Researcher: The target is HisIE, a bifunctional protein of histidine biosynthesis, or possibly one domain of it. The site is a largely hydrophobic set of strands, with several aspartates in the adjoining loops.

Target sequence: MTGEPRPEFSRGLVPAIAQDAETGEVLMLAYQDEEAWDRTLATGRAWFHSRSRGLWQKGATSGNVLDIVEVRLDCDRDTVLLRVRPAGPTCHTGARSCFDVGGTIRRS

Starting minibinder, 71 residues: GDDDDDDDDEELAKGIAKRLKKQNPDLKASDDEIKEIAKDVAKALKKIFPDDPEKVKEEGAKLVAKALKES

How do they meet?

Modeller: All structures and binding outcomes here are predictions, with no measurements behind them. On binder helix 2, Val41, Ala44, Leu45 and Ile48 cover target Ile17, Val26, Leu29, Thr79 and Leu81. Binder Asp40 hydrogen-bonds to target Tyr31, while binder Lys43 and Lys47 meet the aspartates. Helix 3 lies along target Val26 to Leu29.

Researcher: Describe the change in predicted affinity from the binder mutation Lys66Met.

Modeller: Predicted affinity holds steady, so the starting design remains the current lead. On helix 3, lysine hydrogen-bonds to the backbone of target Leu27, whereas methionine rests against target Met28. Binder Glu70 also settles against target Trp56. The new packing may offset the lost bond.

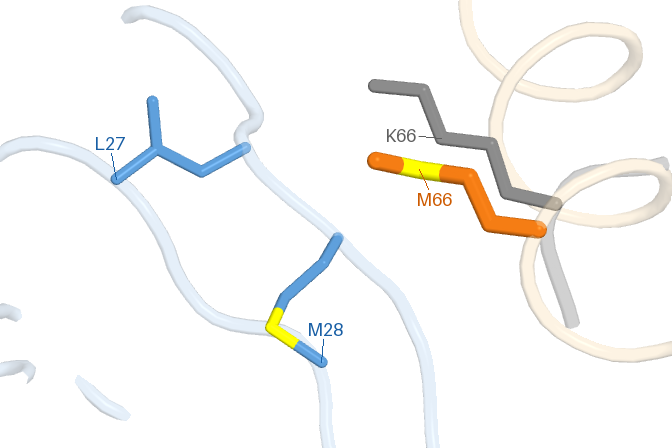
Lys66Met beside target Leu27 and Met28, with the old side chain gray, the new one orange and target residues blue. Dashes in these pictures mark polar contacts in a single prediction; the discussion ignores those that don't recur across predictions.

Researcher: Does Lys66Asn sacrifice binding strength?

Modeller: No, predicted strength is preserved. Asparagine also loses the backbone bond and only grazes target Met28, which suggests that the bond contributes little.

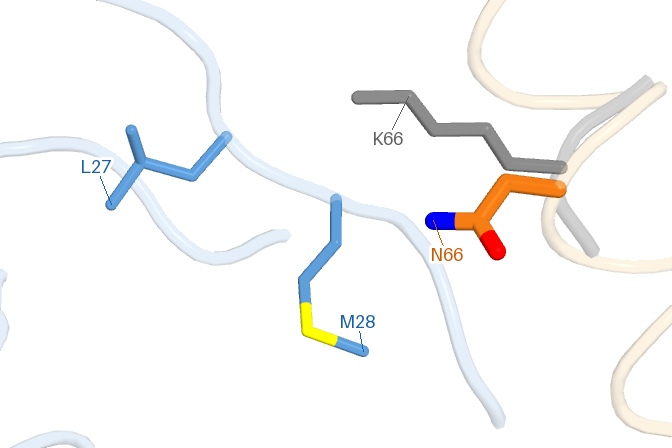
Lys66Asn with target Leu27 and Met28.

Researcher: Claim: the Glu33Tyr variant and the current lead bind about equally. True or false?

Modeller: True, as predicted. On helix 2, glutamate has no lasting target contact, while tyrosine hydrogen-bonds to target Arg51. That bond may barely repay the cost of displacing water.

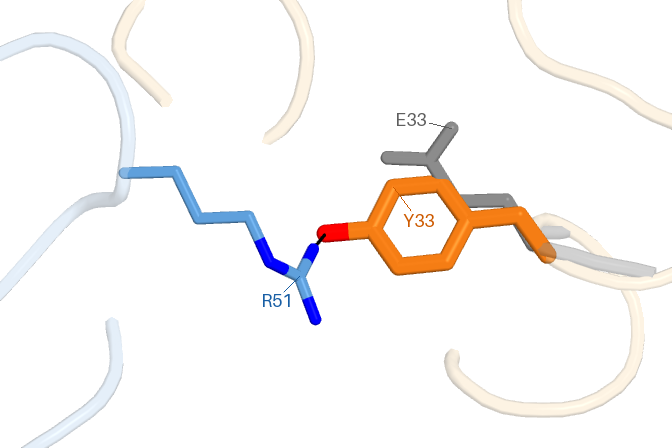
Glu33Tyr with target Arg51.

Researcher: How does affinity change with Leu63Phe/Glu70Lys?

Modeller: Predicted affinity falls sharply. In the lead's helix 3, Leu63 sits against target Val26 and Met28, and Glu70 brushes target Trp56. The variant cannot be placed reliably on the target. Phenylalanine may be too bulky, but its effect cannot be separated from the charge reversal.

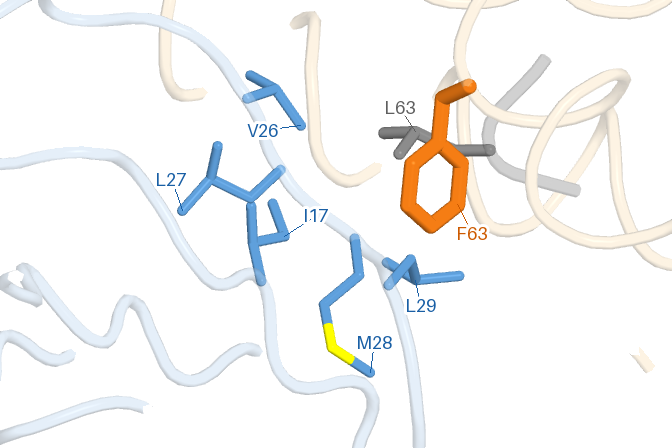
Leu63Phe with target Ile17 and Val26 through Leu29.

Researcher: Does Ala67Tyr sacrifice binding strength?

Modeller: No, predicted strength improves greatly, and this becomes the current lead. From helix 3, alanine reaches only target Leu29, while tyrosine spans Leu29, Ala30 and Tyr31. Binder Asp40 also gains packing against target Tyr31. The broad ring probably buries surface that a methyl group leaves uncovered.

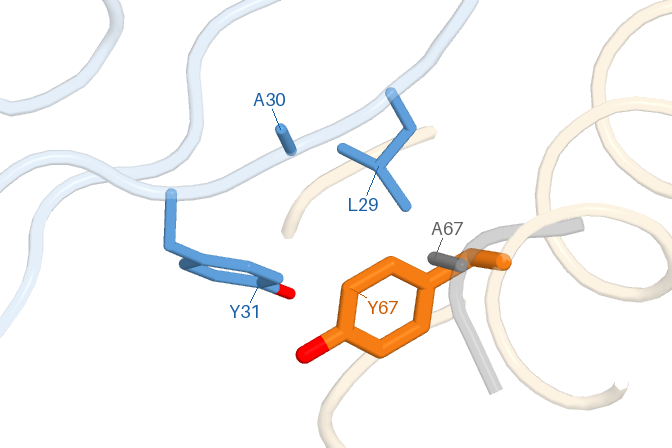
Ala67Tyr with target Leu29, Ala30 and Tyr31.

Researcher: True or false: Tyr67Leu binds about as well as the current lead?

Modeller: False; it is predicted to bind worse, so tyrosine stays. Leucine still touches target Leu29 and Tyr31 but misses Ala30. Hydrophobicity alone apparently cannot replace the ring's reach and flat shape.

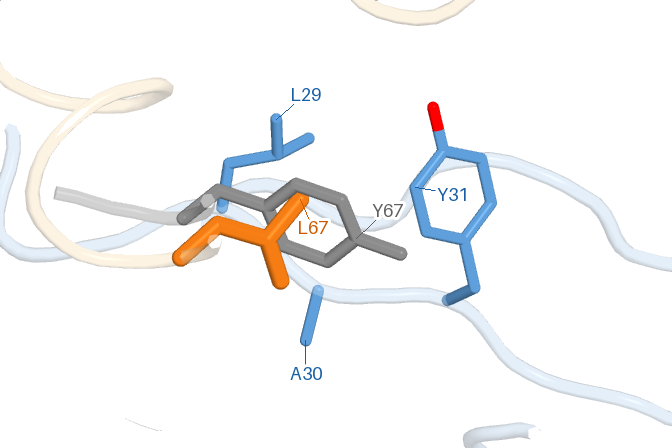
Tyr67Leu with target Leu29, Ala30 and Tyr31.

Researcher: Describe the effect of Lys43Leu/Tyr67Ile.

Modeller: Predicted affinity falls steeply, and no trustworthy bound arrangement emerges. Leucine cannot keep binder Lys43's salt bridge to target Asp78, and isoleucine probably covers target Leu29 through Tyr31 less well than tyrosine. Either or both could be responsible.

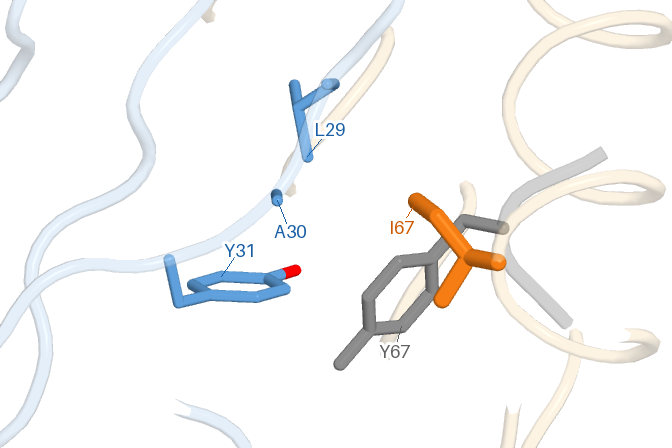
Tyr67Ile with target Leu29, Ala30 and Tyr31.

Researcher: Does Ile37Thr/Ala44Ile cost binding strength?

Modeller: No, modelled strength improves, and both helix 2 mutations join the current lead. Alanine at 44 touches only target Ile17, while isoleucine adds Pro15 and Thr79. Binder position 37 skims target Leu29 and Tyr31 either way. Binder Lys43 shifts its packing from target Asp78 to Thr79, and binder Leu63 gains target Ile17. Better filling at 44 is a plausible cause, though neither mutation is tested alone.

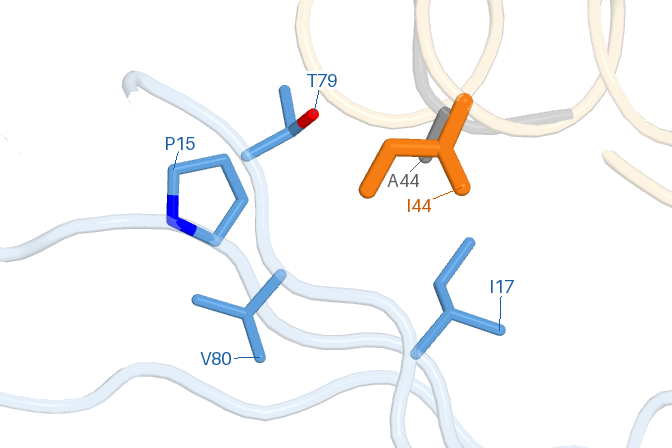
Ala44Ile with target Pro15, Ile17, Thr79 and Val80.

Researcher: Claim: Glu33Lys/Asp40His and the current lead bind about equally. True or false?

Modeller: False; the variant is predicted to bind far worse, and the binder shifts position. Its Asp40 lies against target Pro15 and Tyr31 and hydrogen-bonds to the latter, whereas histidine holds no stable contact. Binder position 33 stays off the target in both. Losing the aspartate seems the likelier cause, but the charge reversal at 33 may contribute.

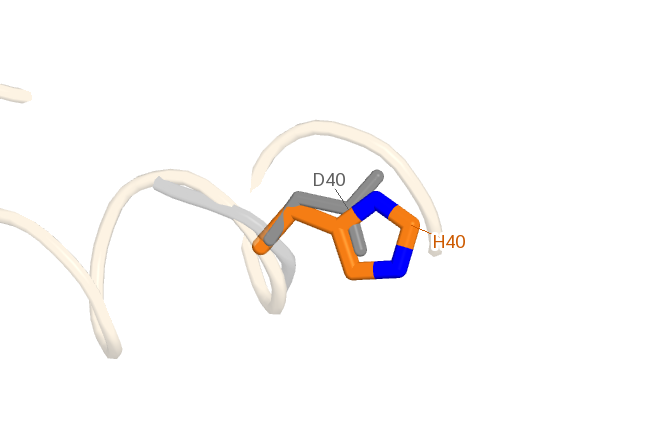
Asp40His, with the old binder overlaid on the new pose and no target residue near enough to draw.

Researcher: What happens to affinity with Glu33Asn/Leu63Pro?

Modeller: Predicted affinity falls. Binder position 33 again has no lasting contact. Leucine at 63 touches target Ile17, Val26 and Met28, but proline keeps only Met28, and binder Leu45 loses target Ile17. Proline lacks a backbone amide hydrogen and may also distort helix 3, although the paired mutation leaves the cause uncertain.

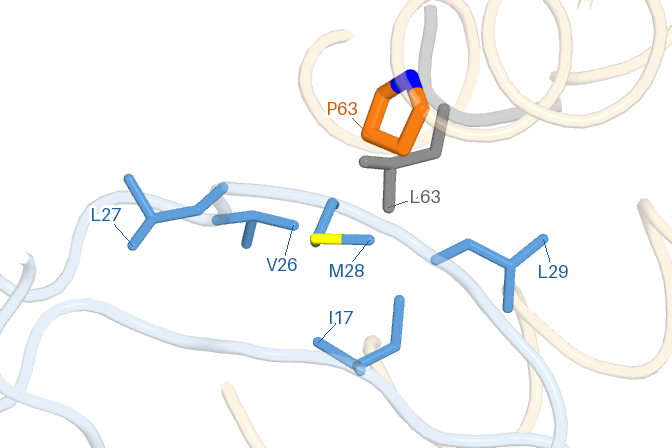
Leu63Pro with target Ile17 and Val26 through Leu29.

Researcher: Does Val41Ala sacrifice binding strength?

Modeller: No, predicted strength improves, making this the current lead. On helix 2, valine presses against target Ile17 and Leu29, which alanine scarcely reaches, while binder Ile44 gains target Ala16. The smaller side chain may let the helix seat itself better.

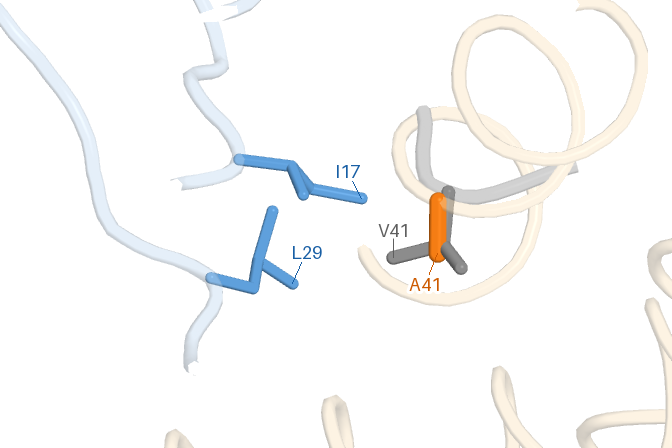
Val41Ala with target Ile17 and Leu29.

Researcher: True or false: Asp4Pro and the current lead bind about equally?

Modeller: True, according to the predictions. This position lies early in helix 1, and neither residue engages the target.

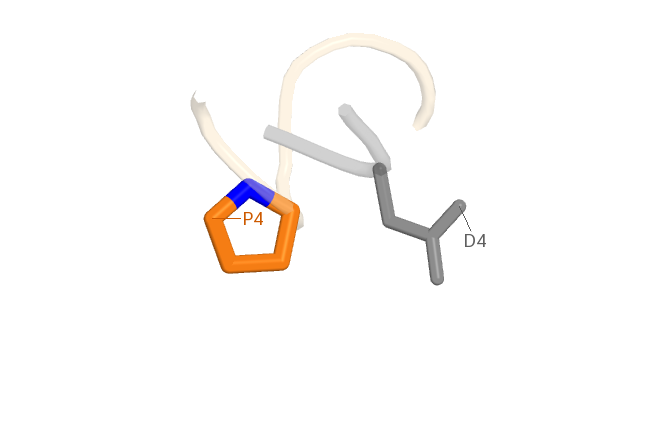
Asp4Pro, with no target residue near enough to draw.

Researcher: Describe the change resulting from Ile44Tyr.

Modeller: Predicted affinity falls sharply. Isoleucine fits against target Pro15, Ala16, Ile17 and Thr79, while tyrosine keeps only Ile17 of these and turns to Val26 and Leu81. Binder Lys43, Leu45 and Ile48 lose their packing with target Thr79, Ile17 and Leu81, respectively. The ring seems too large, displacing its neighbours.

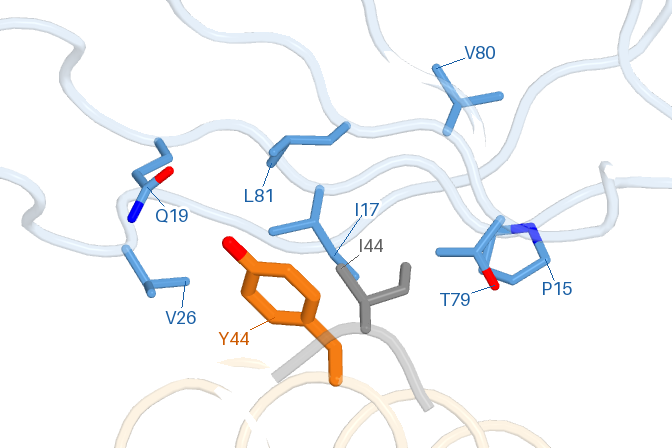
Ile44Tyr with target residues including Pro15, Ile17, Val26, Thr79 and Leu81.

Researcher: Does Asp4Ser/Glu59Ile give up binding strength?

Modeller: No, computed strength is preserved. Binder position 4 remains off the interface. On helix 3, isoleucine rests on target Val26, which glutamate only grazes, but the added contact brings no evident benefit.

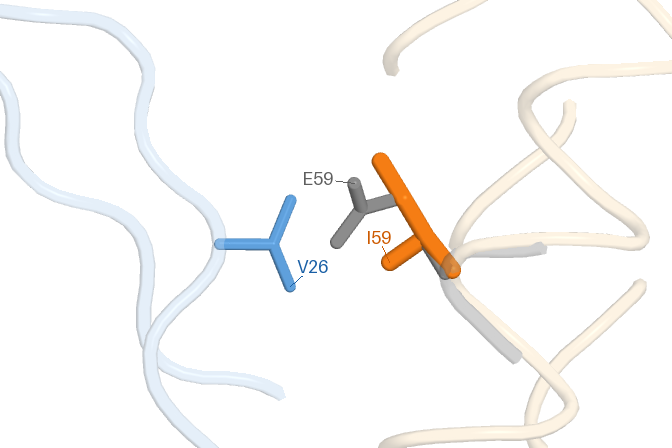
Glu59Ile with target Val26.

Researcher: Claim: Asp5Ser binds about as well as the current lead. True or false?

Modeller: True; expected binding is about equal. Neither side chain at this helix 1 position holds a target contact, so the charge probably matters little.

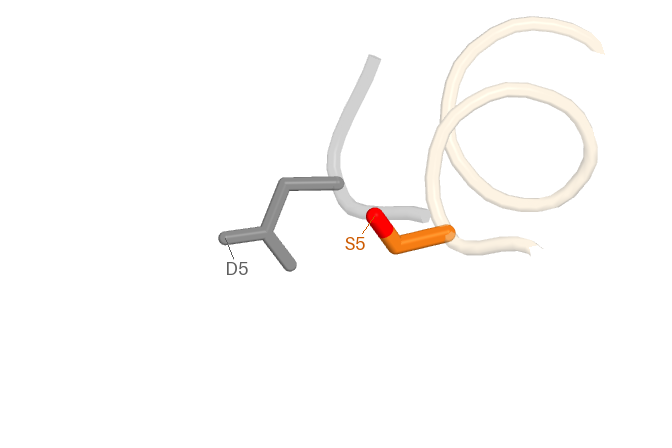
Asp5Ser, with no target residue close enough to show.

Researcher: How does affinity respond to Leu20Val?

Modeller: Predicted affinity holds steady. Neither residue makes a lasting target contact, and helix 1 appears to tolerate the smaller, beta-branched side chain.

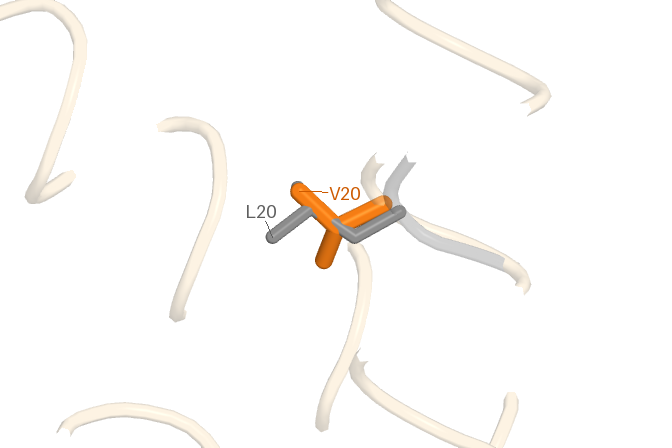
Leu20Val, with no target residue within drawing range.

Researcher: Does Glu59Lys sacrifice binding strength?

Modeller: No, predicted strength is preserved, and the lead is unchanged. Lysine lies against target Val26 more fully than glutamate, presumably through its hydrocarbon stem. Acidic, basic and hydrophobic residues all seem acceptable here.

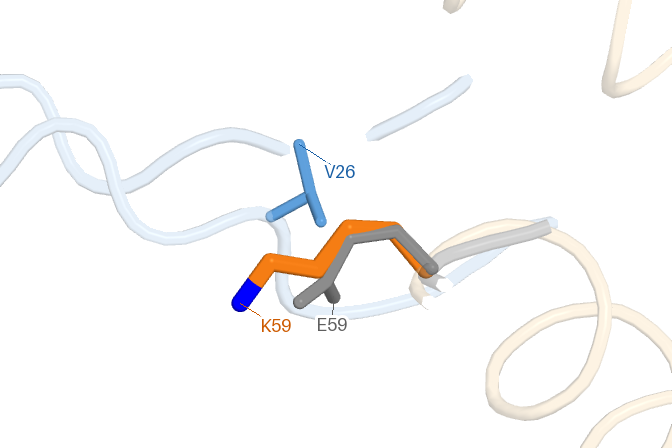
Glu59Lys with target Val26.

Researcher: Which design is best overall?

Modeller: The one carrying Ile37Thr/Val41Ala/Ala44Ile/Ala67Tyr. It is predicted to bind far better than the start, with a confidently modelled interface.

Final sequence: GDDDDDDDDEELAKGIAKRLKKQNPDLKASDDEIKETAKDAAKILKKIFPDDPEKVKEEGAKLVAKYLKES

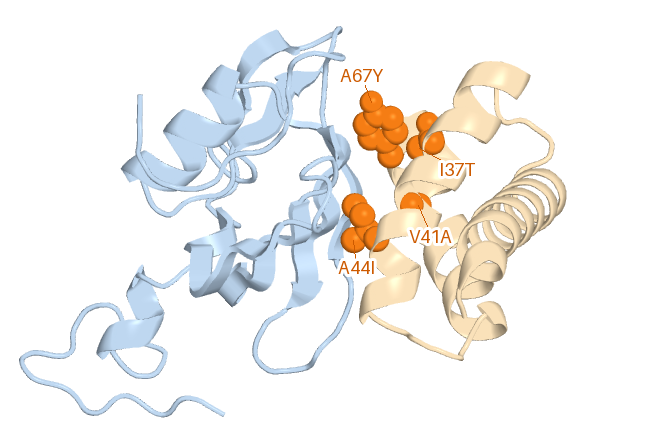
The final complex, with the target pale blue, the binder pale orange and side chains that differ from the start as orange spheres.

Researcher: What does this target want from a binder?

Modeller: The predictions favor a hydrophobic face sized to fit the strands. On the binder, that means tyrosine at 67 across target Leu29 to Tyr31, isoleucine at 44 against target Pro15 to Ile17 and Thr79, and a small alanine at 41. Binder Leu63 covers target Ile17, Val26 and Met28. Binder Leu45, Ile48 and Phe49 complete the patch around target Val26, though no variant tests them.

The favored design also keeps its polar pairings: binder Asp40 with target Tyr31, and binder Lys43 and Lys47 with target Asp78 and Asp74, respectively.

The predictions argue against tyrosine at binder position 44 and against trading the ring at 67 for an aliphatic side chain. Phenylalanine or proline at 63, histidine at 40 and leucine at 43 also look risky, although that evidence comes from paired mutations. Extra contacts at 33 or 59, and the substitutions at 66 and in helix 1, bring no clear predicted gain.